# Minibinder mutations against a bacterial PpiC domain-containing protein

The target was a bacterial PpiC domain-containing protein.

Target sequence: MHKFLLALLLGSSLTYASTLNGIAITVNDEPITQYDIEKTMSVNKISKNEAVSYLIDKILYDQLVKKNNISADIFETNEYIEKLANSNGMDVYAFKSIVKQEYPNYEVFENEAKNAVIRQKLISSLVRGQLAIANDDDMQLYYEKNINKYLTSKYFEVIQYSSTNKNALIDTIQNQAKAKSSEVTKTPLRLDSSKIHAQLQYILNGTKQNTFTPIFTADKQYVTLFLKQAEGKVALPFEMVKPRVFNDIMEQREQTFLKDHFEKQKVKADIKVLR

Starting binder sequence: DDYAFLRAIVGQSPRMTLVIERLRSYKFQGTAAGFIRKLKKEFVELMREQFRRRGVSPDRRRRLSRLLREVFL

Folding the sequences together gives this model.
Amino acid sequence: MHKFLLALLLGSSLTYASTLNGIAITVNDEPITQYDIEKTMSVNKISKNEAVSYLIDKILYDQLVKKNNISADIFETNEYIEKLANSNGMDVYAFKSIVKQEYPNYEVFENEAKNAVIRQKLISSLVRGQLAIANDDDMQLYYEKNINKYLTSKYFEVIQYSSTNKNALIDTIQNQAKAKSSEVTKTPLRLDSSKIHAQLQYILNGTKQNTFTPIFTADKQYVTLFLKQAEGKVALPFEMVKPRVFNDIMEQREQTFLKDHFEKQKVKADIKVLR
Amino acid sequence: DDYAFLRAIVGQSPRMTLVIERLRSYKFQGTAAGFIRKLKKEFVELMREQFRRRGVSPDRRRRLSRLLREVFL
């Protein structure tokens, strides 16, 4: 009787050893099985190396969430959803109606929103008191070193196409200005960005080289501009962009800190490959 | 304004908002490049569907798609 019970328990231990032989990797003693890897590859249509990297990173992330006691309840999740809706000029009912169009059900969206709250809380917990606040000297130095982020074009070389007939301009745009029309007047111009109306300046700054602006009206005519070239670069004054410079510095400092923190956590992690 | 148009589309889409939030999180977690590429592809396809629903012209779609990659991805 006892020998048969011991053999059954040894058979159970052999069964557990067979299950443990399915473990491919441990991350701080938490297992990743061969099944986990294969499922991740299949569901996400990624390589084995990508699946392993993802699963290691996911375990390390989940361990950080647990270590920092980060969670989100339904009230915090709903507050986040409401803030998303309101920040875009939308009431919560309108926002939830769109969720029903984009998700299989609301619970799937709600769980993803909960996970976003958890991510934001973890980031806030990790960076709290770790980032030096940029001062004016930091902002001035960053602005000077990163001037390319604060440039605008000084001149726009354009071809103005104008007509009383809007369809003639539409045809001009569609034919990339190859077709000639007696109804379309074409005028090459070099516009100084400081001397044109602010609305036109915004349009031209948003227009890619070798494309047309939207059709607008001026002087009882329909007008479009073909942007040949934006010439010259001039810096927006520091005082004009100072709040944006501050946000750029602080975002860079946050991203640098988080990258370094997660890299250090991965290096410190006890990762064992168990073939 | 193409930038304001893109921001409005993203902000009015719960799914696109959460996809961009995940992409930003993965940038500093060192998640596998293949997984990041898959999320970027999903975001682009969601945006293209929005362009189709709004009747955005082919030329504007090309311009908006390039701006999308520069600003959001």

All structures and changes in binding described here were computed predictions, and none was checked by experiment.

## Trial 1: A32L

A32L ranked far worse than the starting design, which remained the template. In a binder loop, A32 had rested against target E50. The leucine variant could not be placed reliably on the target, so a lack of room for the larger side chain was only a possible explanation.

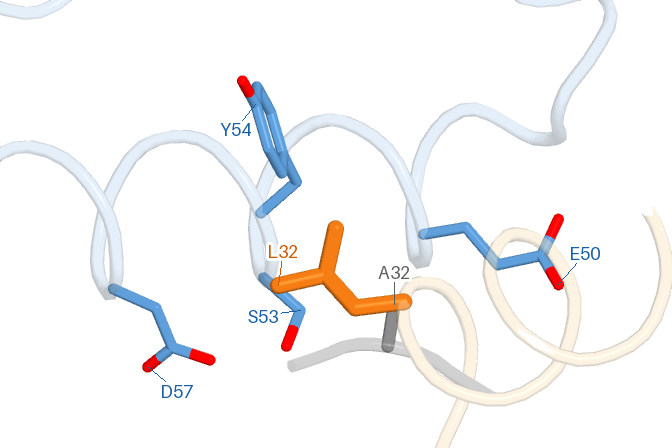
A32L overlaid on the earlier pose, with the old side chain gray, the new one orange and target E50, S53, Y54 and D57 blue. Each close-up shows one of several predicted models, with close polar atoms joined by dashes; only those that persist from model to model count as bonds in the text.

## Trial 2: P14Q/F35Y

P14Q/F35Y was predicted to bind much more weakly. Binder P14, in helix 2, had sat among target F95, I98, V99 and F109, while F35, in helix 3, had met target N44 and Y54. Both mutations added polar groups, but the variant gave no dependable pose, and neither could be blamed separately.

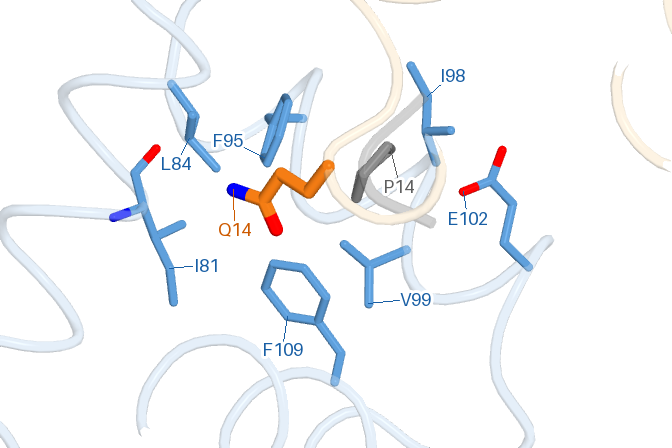
P14Q overlaid on the earlier pose, near target F95, I98, V99 and F109.

## Trial 3: F35I

F35I ranked better and became the template. The isoleucine kept target N44 and Y54 and also reached I46, suggesting that a compact, branched hydrophobe fitted this patch better than a ring. The binder shifted too: its Y3 met target R244, its R24 paired with target E251, and its F28 touched target Y61.

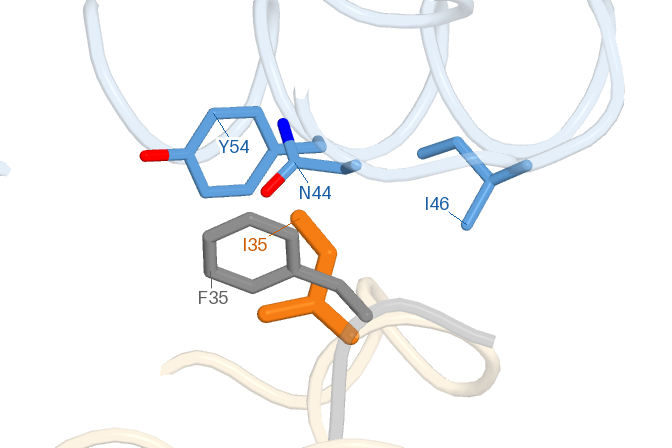
F35I beside target N44, I46 and Y54.

## Trial 4: L18Y

With L18Y, the design ranked far worse. Binder L18, in helix 2, had nestled against target Y80, F109 and E112. No trustworthy pose emerged for the tyrosine variant, whose ring and hydroxyl may have been too bulky or polar for that site.

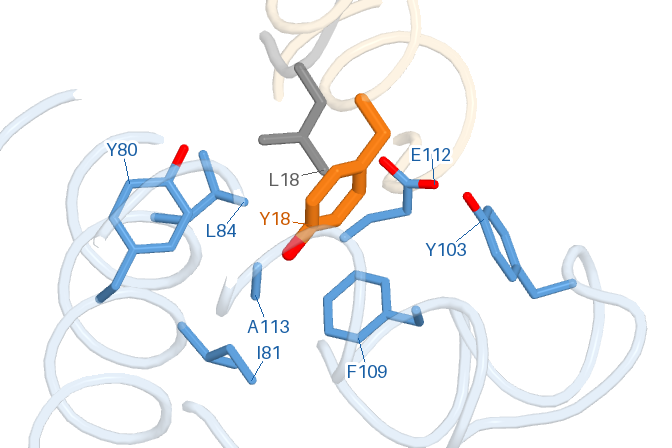
L18Y among target Y80, F109, E112 and their neighbours.

## Trial 5: D1V

Predicted binding was much weaker with D1V. The binder's N-terminal aspartate had formed a salt bridge with target R244, which valine cannot make. That charge pair may have helped hold this template in place, although the variant's pose was too uncertain to tell.

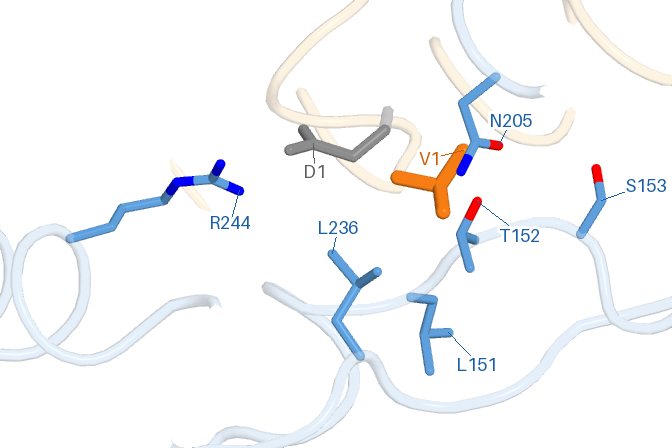
D1V overlaid on the earlier pose, near target T152, N205, L236 and R244.

## Trial 6: K27M

K27M ranked about level with the template and was not kept. The lysine, in binder helix 2, had only grazed target Q255 and K259, and methionine found no lasting partner, as might be expected at a peripheral position. Binder F28, A32 and R63 lost their respective contacts with target Y61, Y54 and K233 at no evident cost.

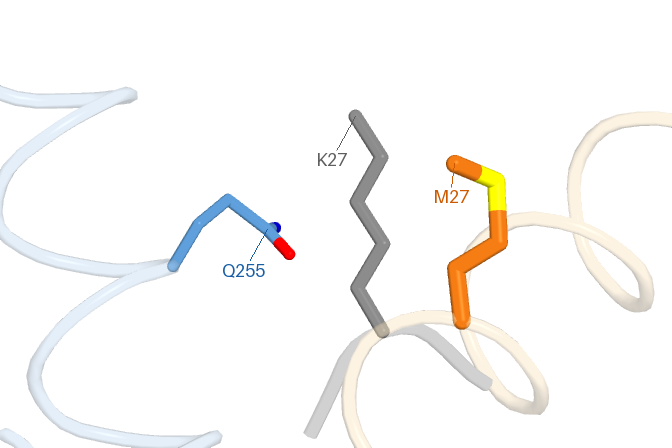
K27M next to target Q255.

## Trial 7: T31K

T31K ranked worse. In the binder loop, T31 had made a backbone hydrogen bond to target D57, which lysine merely brushed despite its complementary charge. The contacts that binder Y3, R24 and F28 had gained with F35I also disappeared, so the long side chain may have unsettled the fit beyond the loop.

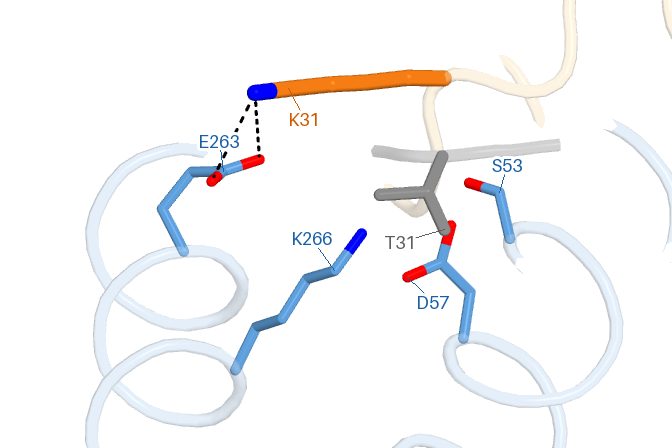
T31K with target S53, D57, E263 and K266.

## Trial 8: T17V

The T17V variant was predicted to bind more weakly. In binder helix 2, valine lay against target L84 just as threonine had, so the local contact did not explain the result. The pose moved, however, separating binder Y3, R24 and A32 from target R244, E251 and Y54, respectively.

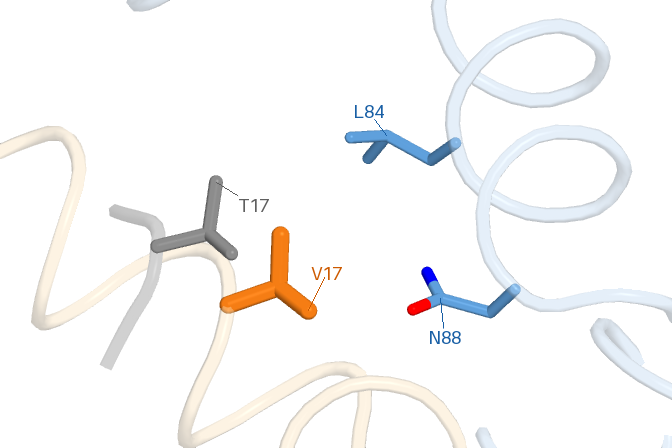
T17V beside target L84 and N88.

## Trial 9: R15L

R15L ranked far worse. From binder helix 2, R15 had lain along target E102 and Y103, with a backbone hydrogen bond to E102 and a salt bridge to target E112. The leucine variant had no reliable placement. This acidic area plausibly preferred a long, positive side chain.

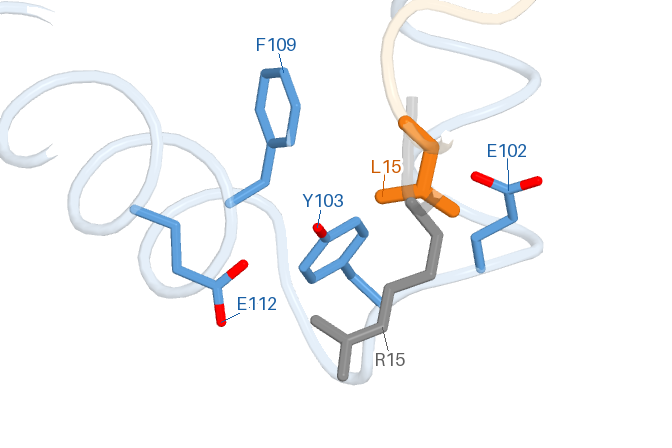
R15L overlaid on the earlier pose, with target E102, Y103, F109 and E112.

## Trial 10: D1E

D1E weakened predicted binding. Glutamate preserved the charge at the binder's N-terminus, but lost the salt bridge to target R244 and found no replacement. As the pose shifted, binder Y3 left target R244, and binder E21 left target A116 and R119. In this template, side-chain length apparently mattered as well as charge.

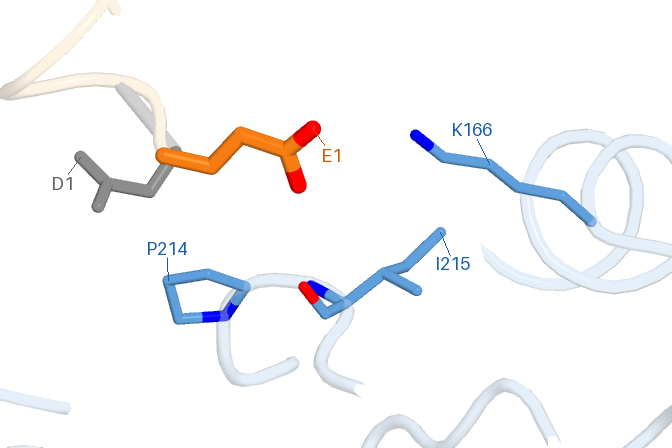
D1E with the old binder overlaid on the new pose, near target K166, P214 and I215.

## Trial 11: S25F

S25F was predicted to bind more tightly and joined F35I in the template. The serine, in binder helix 2, had touched and hydrogen-bonded to target R119. Phenylalanine gave up that bond but spanned target Y61, R119, I123 and F262, probably covering a largely hydrophobic surface beyond serine's reach.

Elsewhere, binder R22 gained a salt bridge to target E112, binder F28 moved from target Y61 to Q255, and binder Q29 hydrogen-bonded to the backbone of target D57. The links from binder Y3 and R24 to target R244 and E251 were lost, so they appeared dispensable.

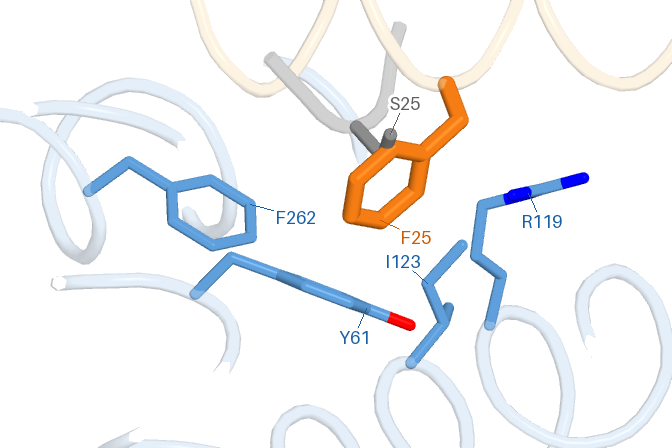
S25F among target Y61, R119, I123 and F262.

## Trial 12: G30Q

G30Q left the ranking essentially unchanged and was not adopted. The binder's loop glycine had made a backbone hydrogen bond to target K266, whereas glutamine only skimmed target D57, K259 and E263. Binder F28 picked up target I123 and F262 while binder R22 lost its salt bridge, and these changes may have cancelled out.

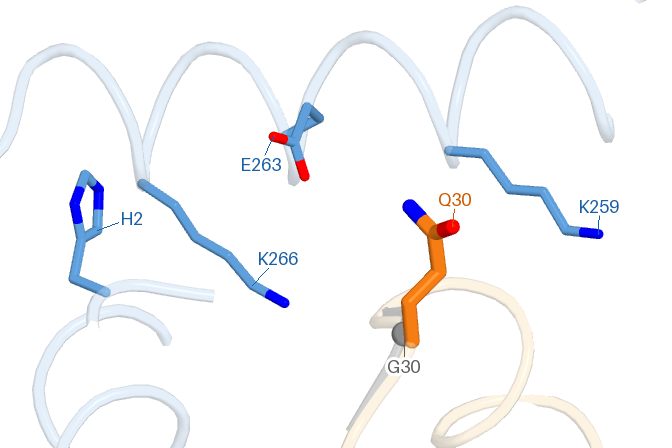
G30Q near target K259, E263 and K266.

## Trial 13: P14G

P14G ranked about the same, so the template kept its proline. Glycine exchanged the packing against target F95, I98, V99 and F109 for a backbone hydrogen bond to target E102. Binder F28 gained target F262, and binder R22 parted from target E112. Well buried as it looked, the proline did not appear essential.

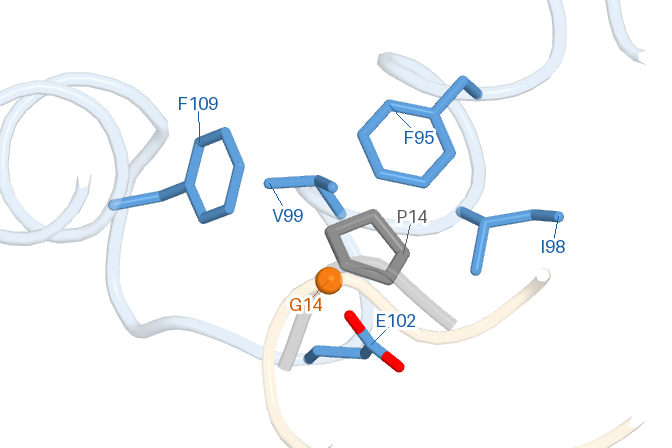
P14G with target F95, I98, V99, E102 and F109.

## Trial 14: G34A/D59Q

G34A/D59Q made little difference to predicted binding, and neither mutation was carried forward. In binder helix 3, alanine leaned on target I46 and E50, replacing glycine's backbone hydrogen bond to E50. Binder position 59, in helix 4, had no stable target contact before or after. Binder F28 gained target I123 and F262, while the R22 salt bridge again broke.

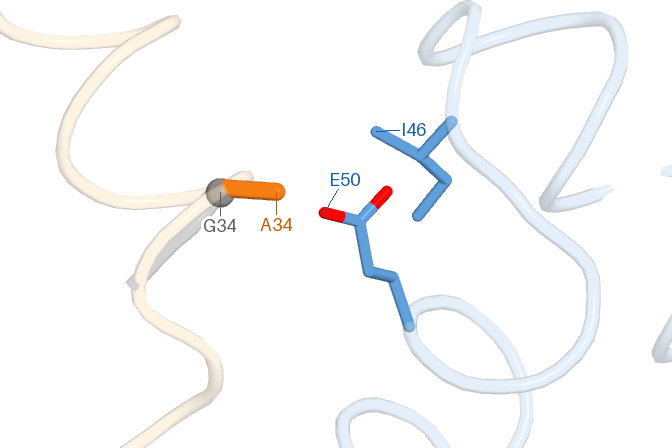
G34A beside target I46 and E50.

## Trial 15: E21L

E21L ranked worse. The glutamate, in binder helix 2, had contacted target A116 and formed a salt bridge with target R119. Leucine instead met target Y80 and F109, and the pose changed. Binder D1 gained target T152, N205 and L236, but binder Q12, S13 and P14 lost target M90, E102 and V99, respectively. The salt bridge may have kept the helix in register.

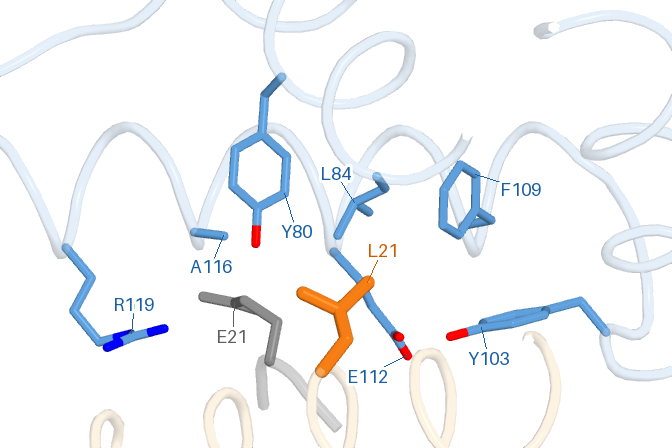
E21L among target Y80, F109, A116 and R119.

## Trial 16: R15W

R15W was predicted to bind more weakly. Tryptophan retained the backbone hydrogen bond to target E102 and the packing on E102 and Y103, adding target V99, V108 and F109. Binder L18 and F28 also gained contacts, though binder G30 lost its bond to target K266. As with R15L, removing positive charge near acidic residues may have hurt, even though R15 had no salt bridge in this template.

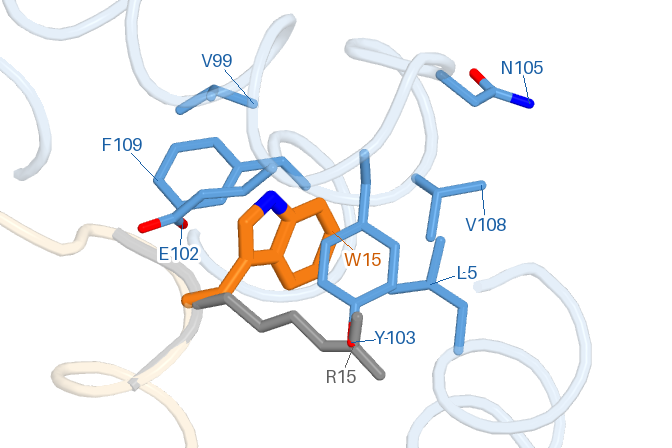
R15W near target V99, E102, Y103, V108 and F109.

## Trial 17: D1M/F28I

D1M/F28I ranked better, and both mutations entered the template. Binder D1 had no steady partner by this stage, which may explain why it could now be replaced, and methionine had none either. In helix 2, isoleucine kept F28's contact with target Q255 and added L258, K259 and F262, while binder Q29 and G30 lost backbone hydrogen bonds to target K266. The contacts pointed toward F28I, but neither mutation was tested alone.

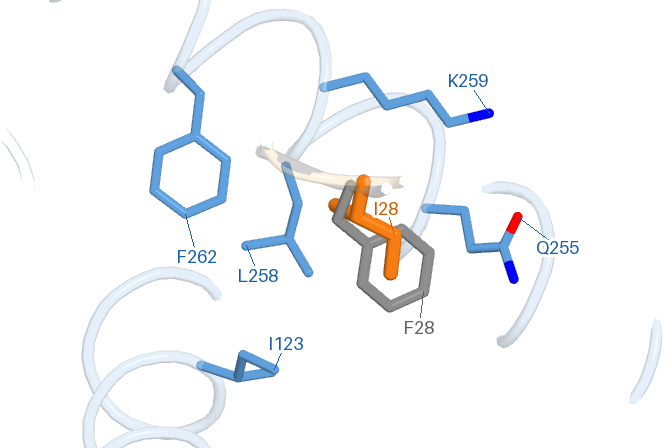
F28I with target I123, Q255, L258, K259 and F262.

## The design with D1M/S25F/F28I/F35I

The best design overall carried D1M/S25F/F28I/F35I. It ranked far better than the start, and its interface was predicted with confidence.

Final binder sequence: MDYAFLRAIVGQSPRMTLVIERLRFYKIQGTAAGIIRKLKKEFVELMREQFRRRGVSPDRRRRLSRLLREVFL

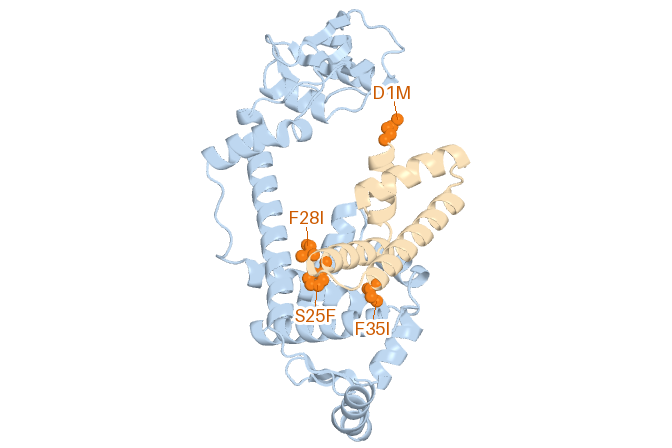
The whole final complex, with the target pale blue, the binder pale orange and the mutated side chains as orange spheres.

The predictions favored well-fitted hydrophobic side chains on binder helices 2 and 3. The clearest cases were an aromatic ring at position 25, against target Y61, R119, I123 and F262, and isoleucine at 35, against target N44, I46 and Y54. Isoleucine at 28, facing target L258 and F262, was favored in combination with D1M.

They also favored keeping binder R15 near target E102, binder E21 paired with target R119, and binder L18 against target Y80 and F109. Threonine was preferred at binder positions 17 and 31, and a small alanine at 32. P14G, K27M, G30Q and G34A/D59Q were tolerated without benefit, and aspartate at position 1 seemed to matter only while it reached target R244.

The changes to avoid, on these predictions, were larger side chains at binder positions 18, 31 and 32, the P14Q/F35Y pair, and hydrophobic replacements for the charges at 15 and 21, even when they offered new packing.